Notes on a nanobody for the ParE toxin of Micrococcales

The target is ParE, a plasmid stabilization protein from Micrococcales, and the binder is a nanobody. ParE proteins are best known as the toxin half of toxin-antitoxin pairs. The site poses a mixed chemical problem. Helices present greasy side chains with acids, bases and amides set among them, and a nearby strand offers backbone groups that can hydrogen-bond. A binder has to cover the greasy parts, answer the charges and pair with the strand, all at once. Every structure and outcome here is computed, not measured, and experiments could disagree with these predicted binding effects.

Target sequence: MTLRVGFHPDAVRELDDAIQWYDQGGQLRGARFRTDVNRVIDRLLEWPESAETIPDAPAGRVFRHAKVPHSHYRLVYYLTDEAVKIVAIAHERRMPLYWSGRD
Starting nanobody sequence: QVQLQESGGGLVQAGGSLRLSCAASRSILFLFDVNWYRQPPGMQRELVATITRPGSTKYADSVKGRFTISRDRARNTVYLQMNSLKPEDTGVYYCNAILDSFGSGEEEDYWGQGTQVTVSS

This is the structural model for those sequences.
């Protein structure tokens, strides 16, 4: 069964904000960030359990995070039988587990 | 909300070419599967071409070999290059973008307003 990728609405908003930030630093920076995000998503769809688990995350789910290369962001996600569920595009300076209420 | 805008339509003689563009109000179009549909005069909207998030493409049989769907290098604009146009290609062309909705089981989809393509014989 091929996994799908799904995004929490707050993750979509965070991604849009991050892209706008990098675009202000030049078109190449935003393009690079988008390319790197897609590559991370592709890797997670192929190797869903490859990313490091997040300790102390809410009970009942195993949350993982994957670094977006050359950026200050990580994709935070959990897995279902059908999907990679992305809950956050988390900036490294945000409070730990700020996304934990997203389900 | 994502707003989509098509452009590049117009009047062209048979055998000519047009390039349609689909741009989004937000820089996240690269996450979406994007479809081009067309609605010929008096007919229902029909799927013309698809490009998925990873880049796979599919085409309606009626346009294979003549139309090409692609994304720009920044992956923020989707194009439909239409070559060897025929009067049968006349219609309103719509951009449609789809993202799987988290936890709802329904896909979020967005439609542009359409751009008219008229191919004269």
């Amino acid at each position: 069964m091929t996994l799908r990728v799904g995004f929490h609405p707050d993750a979509v908003r965070e991604l849009d904000d991050a892209i706008q930030w990098y675009d202000q630093g030049g078109q190449l920076r935003g393009a690079r960030f988008r390319t790197d995000v897609n590559r991370v998503i592709d890797r997670l769809l192929e190797w869903p359990e490859s990313a490091e688990t997040i300790p102390d995350a809410p009970a009942g789910r195993v949350f993982r995070h994957a670094k977006v290369p050359h950026s200050h962001y990580r994709l935070v996600y959990y897995l279902t039988d059908e999907a990679v569920k992305i809950v956050a595009i988390a900036h490294e300076r945000r409070m730990p587990l700020y996304w934990s209420g997203r389900d | 909300q994502v707003q989509l805008q098509e452009s590049g339509g117009g009047l062209v003689q048979a055998g000519g070419s047009l390039r349609l563009s689909c741009a989004a109000s937000r820089s996240i179009l690269f996450l979406f599967d994007v479809n081009w549909y067309r609605q010929p005069p008096g007919m229902q909207r029909e799927l013309v071409a698809t490009i998925t998030r990873p880049g796979s493409t599919k085409y309606a049989d009626s346009v294979k070999g003549r139309f090409t769907i692609s994304r720009d290098r920044a992956r923020n604009t989707v194009y439909l290059q239409m070559n060897s146009l025929k009067p049968e290609d006349t219609g309103v062309y719509y951009c449609n973008a789809i993202l799987d909705s988290f936890g709802s089981g329904e896909e979020e989809d967005y439609w542009g307003q359409g751009t008219q393509v008229t191919v004269s014989s």

Numbering runs sequentially along each chain, so the nanobody numbers are not those of a standard antibody scheme.

In the starting model, CDR1 of the binder lies along the target's helices. The binder's R26 forms a salt bridge with the target's D16, the backbone of S27 hydrogen-bonds to D16, and F30 covers L15, I19, R34, V37 and N38. In CDR2, R53 hydrogen-bonds to N38, forms a salt bridge with D42 and rests on I41. In CDR3, F102 pairs backbone to backbone with F7 and sits among F7, H8, Y78, K85, V87 and D103, while D100 and E107 form salt bridges with R4. This nanobody is the first reference.

Our model suggests that S27→A together with L31→D severely hinders recognition of the target. In the reference, the backbone of S27 holds D16 and its side chain touches I19, while L31 lies against F7 and L15. In the variant, neither new residue can be placed with confidence. A likely reason is that D31 brings a negative charge to a greasy patch, though S27→A may share the blame. The reference is unchanged.

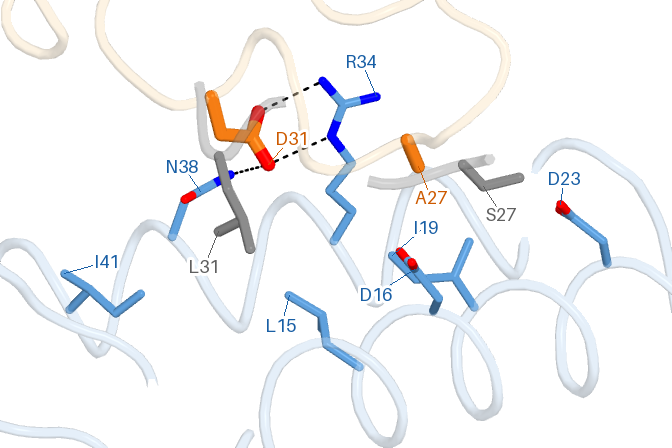
Close-up of S27→A and L31→D, with the old side chains in gray, the new ones in orange and target residues including L15, D16 and I19 in blue. Dashes in these pictures mark polar contacts in a single prediction; only those that persist from model to model count as bonds in the text.

The interaction made by the variant with K58→N in CDR2 and D109→S in CDR3 is predicted to keep roughly the strength of the reference. Neither K58 nor D109 has a steady contact with the target, and neither do N58 and S109. Swapping side chains that the target does not feel would be expected to change little. Neither swap is carried forward.

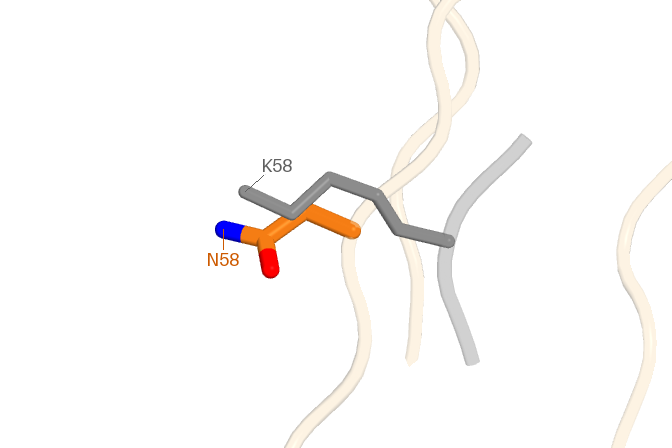
Close-up of K58→N, where no target residue is close enough to be drawn.

When I28→T in CDR1 and S101→L in CDR3 are introduced, the complex with the target is predicted to be tighter. I28 touches L15 and D16; T28 touches both and adds V12. S101 has no steady contact, whereas L101 lies against F7. Nearby, S27 gains a further hydrogen bond to D16 while R26 loses its salt bridge there. The extra greasy contact between L101 and F7 may help, but the two swaps are not separated. Both are carried forward, and this variant becomes the reference.

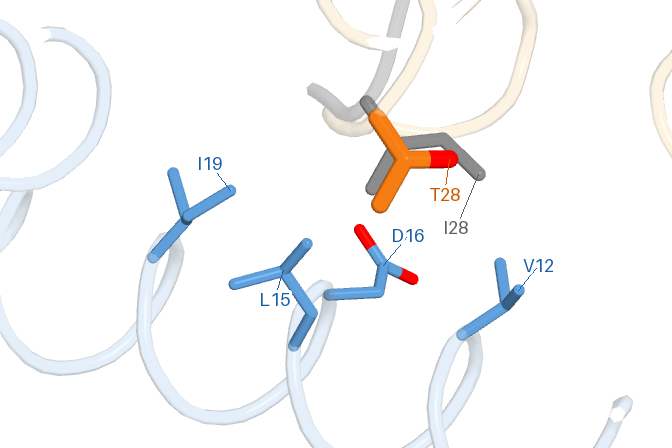
Close-up of I28→T beside the target's V12, L15, D16 and I19.

The variant with L31→Y, F102→V and E106→F loses a great deal of affinity, by prediction. In the reference, L31 covers F7 and L15, and F102 touches G6 and K85 while its backbone pairs with F7; E106 makes no steady contact. None of the three new residues settles into a reliable position. Valine is smaller than phenylalanine and has no ring, which may leave the strand poorly covered, but the other swaps could be just as damaging. The reference stays.

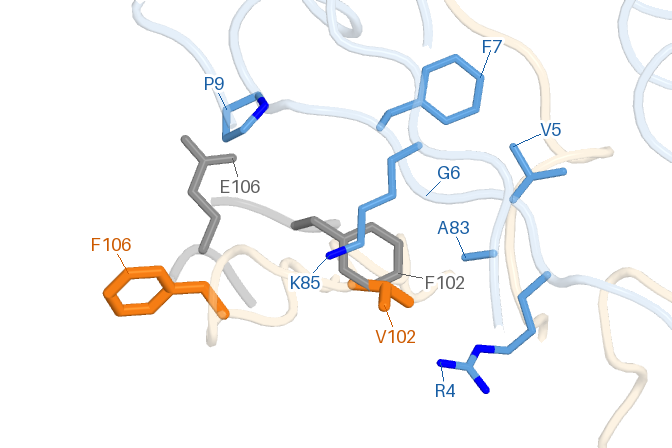
Close-up of F102→V and E106→F near the target's F7, P9, A83 and K85.

Our model suggests that R53→N, D100→M and E106→Q together strongly hinder recognition of the target. R53 gives up its hydrogen bond to N38, its salt bridge with D42 and its contact with I41; N53 merely grazes V5. M100 keeps the backbone pairing with F7 but not the salt bridge with R4. Position 106 is out of contact either way. New polar contacts do appear, from R26 to D16, D33 to R4 and R73 to N38, yet they do not rescue the prediction. Probably the neutral side chains cannot replace the charge pairs with D42 and R4. Nothing is carried forward.

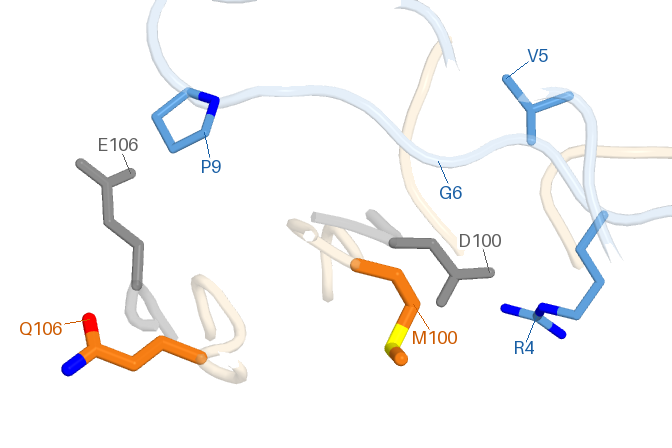
Close-up of D100→M and E106→Q with the target's R4, V5, G6 and P9.

The interaction made by the R26→K, S27→H and T52→K variant gains strength over the reference, according to the model. R26 only grazes V12 and D16, while K26 rests on D16. S27 holds D16 through backbone and side chain and touches I19. H27 keeps the backbone bond, adds one to R34, and spreads over D16, I19 and Q20. Position 52 has no steady contact before or after. The larger histidine side chain may simply cover more of the helix than serine does. All three swaps are carried forward in the new reference.

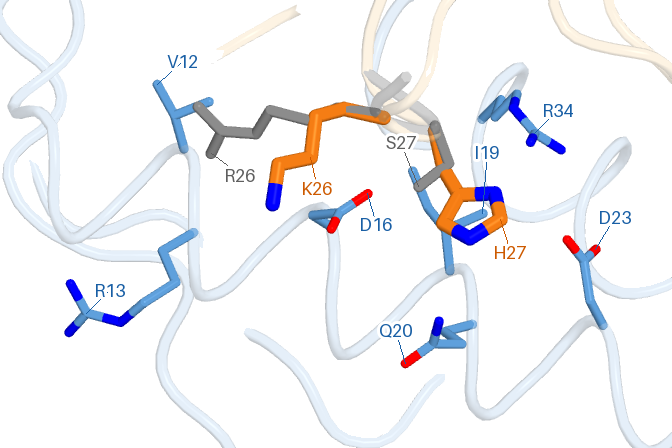
Close-up of R26→K and S27→H around the target's D16, I19, Q20 and R34.

When F30→L, D100→F and F102→V are introduced, the complex with the target is predicted to be much weaker. F30 spans L15, I19, R34, V37 and N38, but L30 reaches only V37. F100 still touches R4 and G6 and keeps its backbone pairing with F7, without the salt bridge to R4. V102 also keeps its backbone pairing, but loses Y78 and V87. K26 and H27 let go of much of their hold on D16. Smaller side chains at 30 and 102 plausibly leave greasy surface uncovered, though the lost charge at 100 is a rival cause. The reference is unchanged.

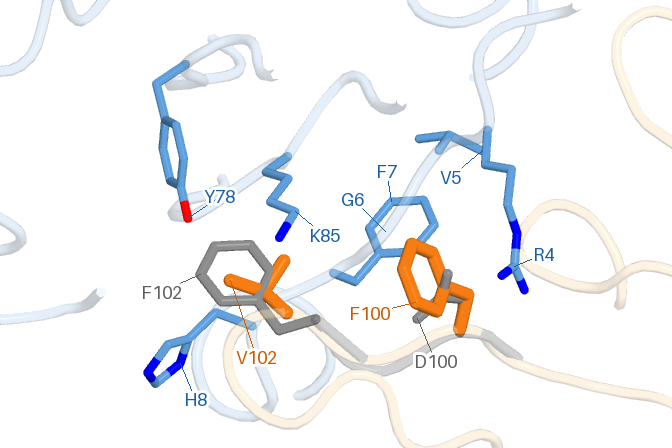
Close-up of D100→F and F102→V against the target's R4, F7, Y78 and K85.

The variant of the binder with F32→Y and I98→Q gains affinity, by prediction. The contacts offer little explanation. F32 has no steady contact and Y32 only brushes V12; position 98 stays out of reach with either residue. H27 even loses its backbone hydrogen bond to R34, while keeping the one to D16. Whatever favors these swaps lies outside the listed contacts. Both are carried forward, and the reference is updated.

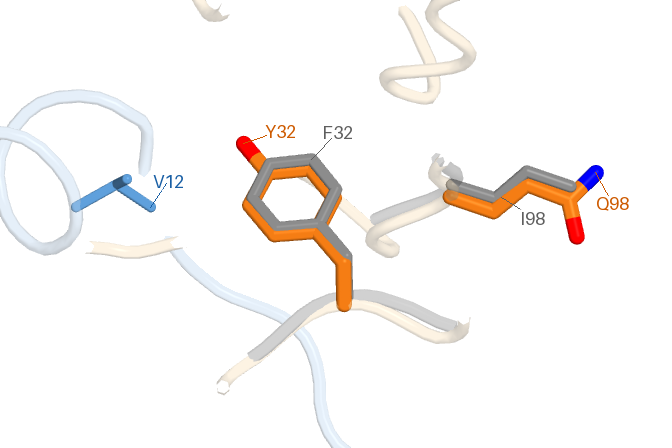
Close-up of F32→Y and I98→Q, with the target's V12 drawn.

Our model suggests that H27→Y, T28→W and F30→Q, all in CDR1, greatly hinder recognition of the target. H27 loses its backbone bond to D16 and its contacts with I19 and Q20, leaving Y27 on D16 alone. T28 sits on V12, L15 and D16, but W28 turns up on R34 and N38 instead. Q30 barely meets N38, where F30 covers a broad patch. A polar glutamine is probably a poor substitute for a greasy ring, but three neighboring swaps cannot be told apart. The reference stays.

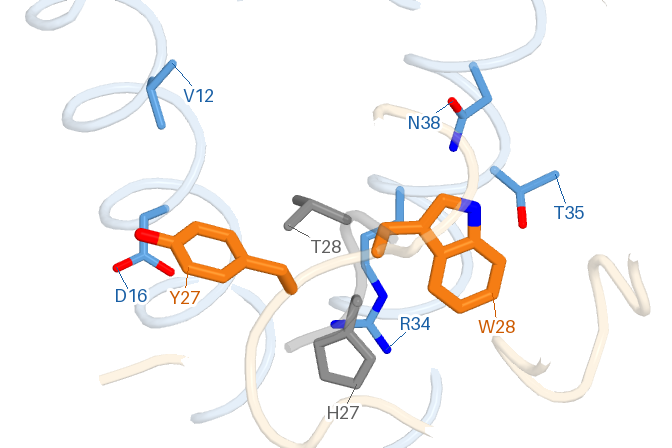
Close-up of H27→Y and T28→W, with the old binder laid onto the new pose and the target's V12, D16, R34 and N38 drawn.

The interaction made by the R53→K and S104→Y variant is predicted to lose much of its strength against the reference. R53 binds N38 and D42 and lies on I41; K53 has no steady contact at all. Y104 does gain ground, touching H8 and P9 where S104 only skims P9. Meanwhile F102 moves off F7 and H8 towards R4 and A83. Positive charge alone seems not to be enough at position 53, though Y104 may contribute to the loss. Neither swap is kept.

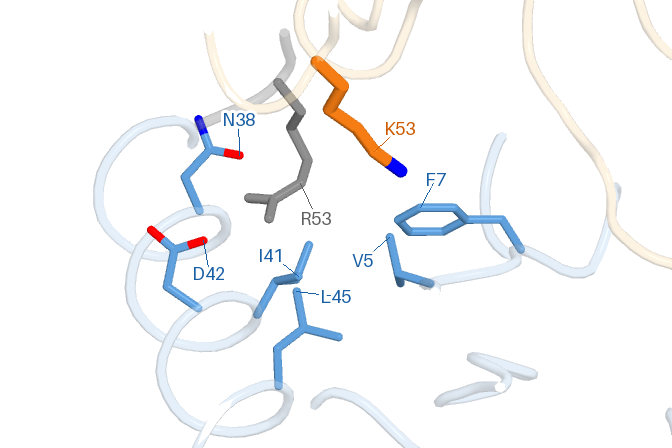
Close-up of R53→K near the target's N38, I41 and D42.

When R53→Q, D100→Y and L101→M are introduced, the complex with the target is predicted to be weaker, a plain loss but not an extreme one. Q53 keeps the hydrogen bond to N38 but loses D42 and I41. Y100 gains contacts with V5 and K85, including a hydrogen bond to K85, and keeps its backbone pairing with F7, yet it has no salt bridge with R4. M101 retains F7 and P9 and adds V12. The new contacts apparently do not make up for the two lost charge pairs. The reference is unchanged.

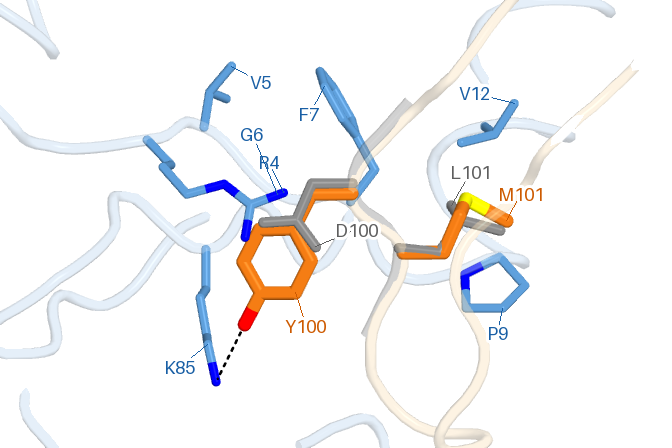
Close-up of D100→Y and L101→M with the target's R4, F7, V12 and K85.

The H27→F and Y32→L variant loses affinity heavily, according to the model. F27 touches V12 and D16, but the backbone bond to D16 is gone, as are the contacts with I19 and Q20. Its neighbor T28 also comes away from V12, L15 and D16. At position 32, only a faint brush with V12 is lost. A greasy ring may suit the neighborhood of charged D16 less well than histidine does. The reference stays.

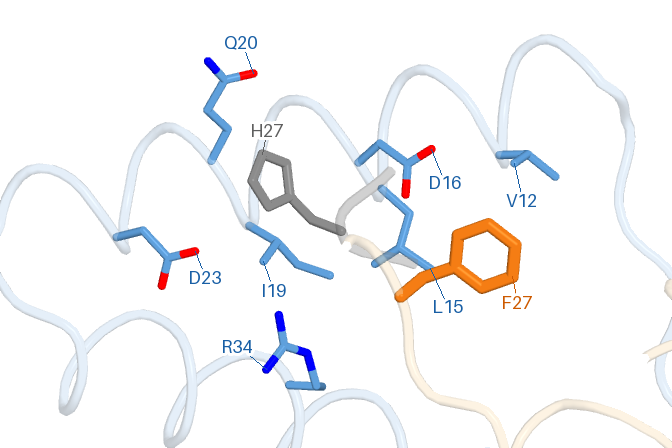
Close-up of H27→F beside the target's V12, D16, I19 and Q20.

Our model suggests that P54→I in CDR2, with E107→D and E108→G in CDR3, enhances recognition of the target. Again the contacts say little about why. P54 and I54 both just graze D42, and positions 107 and 108 have no steady contact before or after. The one listed gain is elsewhere, where S104 now rests on P9. All three swaps are carried forward into the new reference.

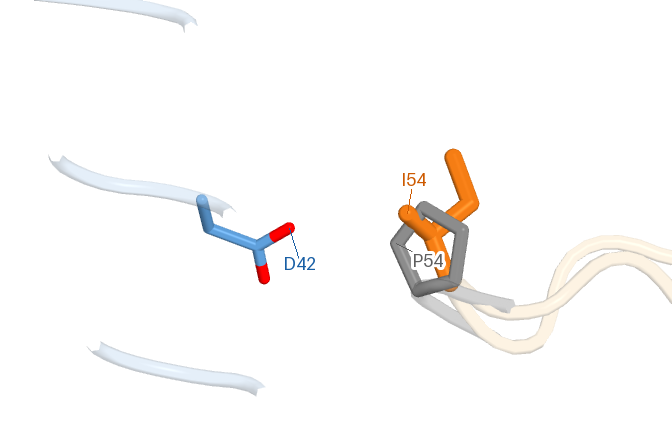
Close-up of P54→I near the target's D42.

The interaction made by the R53→Y, F102→Y and S104→N variant is predicted to lose a large part of its strength against the reference. Y53 still hydrogen-bonds to N38 and touches I41 and V5, but the salt bridge with D42 is absent. Y102 meets only H8 and no longer pairs with the backbone of F7. N104 drops P9. K26 gains a salt bridge with D16, without restoring the prediction. The polar hydroxyl of Y102 may fit badly where a plain phenyl ring sat, but the swaps remain entangled. Nothing is carried forward.

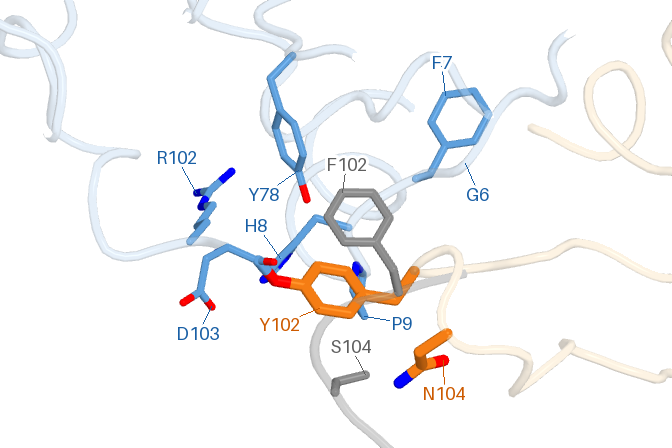
Close-up of F102→Y and S104→N with the target's F7, H8, P9 and Y78.

When F30→L and R53→Y are introduced, the complex with the target is predicted to be far weaker. L30 keeps R34 and N38 but loses L15, I19 and V37. Y53 hydrogen-bonds to both N38 and D42 and still touches I41, so what it lacks is the charge pair. K26 and H27 also loosen from D16. The smaller leucine probably covers too little of the helices, with the missing charge at 53 as a possible partner in the loss. The reference stays.

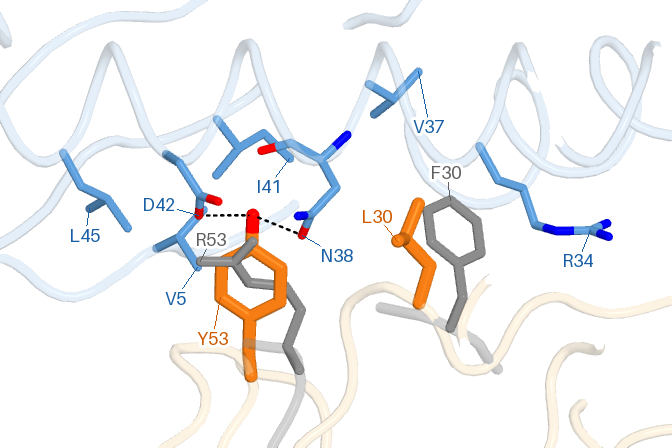
Close-up of F30→L and R53→Y near the target's V37, N38, I41 and D42.

The variant with K26→H, L101→Y and F102→Y loses affinity by a wide margin, by prediction. Yet its contacts look largely intact. H26 still rests on D16, Y101 holds F7 and adds P9 and V12, and Y102 keeps its backbone pairing and most of its neighbors, losing V87. R53 slips off I41. These small changes do not account for so large a loss. The reference is unchanged.

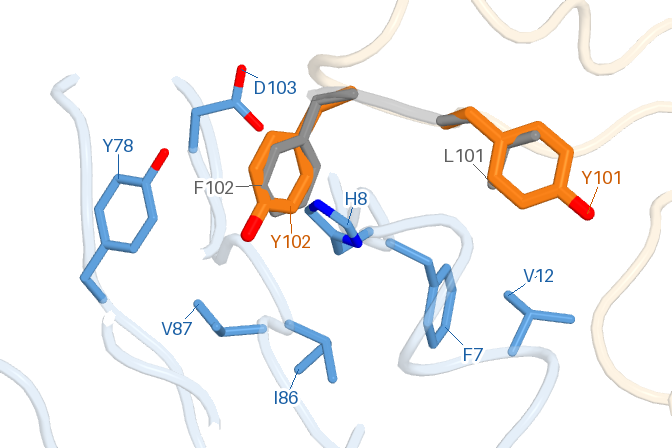
Close-up of L101→Y and F102→Y with the target's F7, V12, Y78 and V87.

The best design overall is therefore the variant that brought in P54→I, E107→D and E108→G, on top of the swaps carried forward earlier: R26→K, S27→H, I28→T, T52→K, F32→Y, I98→Q and S101→L. It is predicted to bind far better than the starting nanobody, and its modelled interface is confident.

Final nanobody sequence: QVQLQESGGGLVQAGGSLRLSCAASKHTLFLYDVNWYRQPPGMQRELVATIKRIGSTKYADSVKGRFTISRDRARNTVYLQMNSLKPEDTGVYYCNAQLDLFGSGEDGDYWGQGTQVTVSS

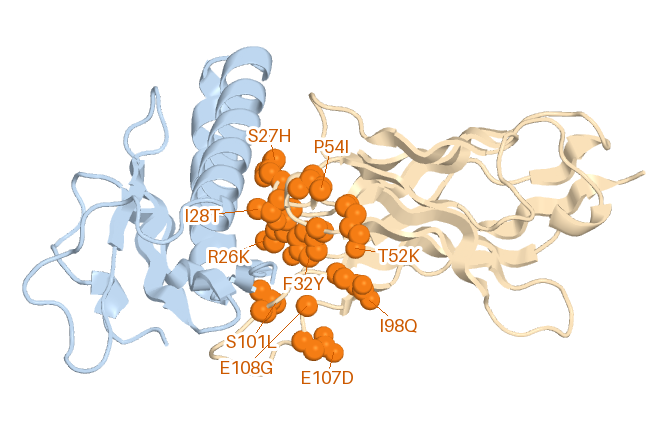
The whole final complex, with the target in pale blue, the binder in pale orange and the side chains that differ from the start as orange spheres.

What does this target want from a binder? The predictions favor a large greasy ring at position 30, across L15, I19 and V37; leucine and glutamine there appear only in losing variants. They favor phenylalanine at 102, where both valine and tyrosine accompany large losses, even when the backbone pairing with F7 survives. They favor arginine at 53, facing N38, I41 and D42: asparagine, lysine, glutamine and tyrosine all come with losses. An acid at 100 suits R4, and neutral replacements do not fare well. Leucine at 31 and 101 suits F7, while the polar or bulkier alternatives tried there do not help. Near D16, lysine at 26, histidine at 27 and a small threonine at 28 belong to the favored design, and aromatic swaps at 27 or 28 are best avoided.

These lessons keep some doubt, because every variant combines swaps and none isolates a single position. Two of the predicted gains also come from swaps with hardly any contact, so the interface alone does not tell the whole story. What the predictions favor most clearly is keeping the greasy cover, the charge pairs and the strand pairing together, since new contacts elsewhere seldom make up for losing them.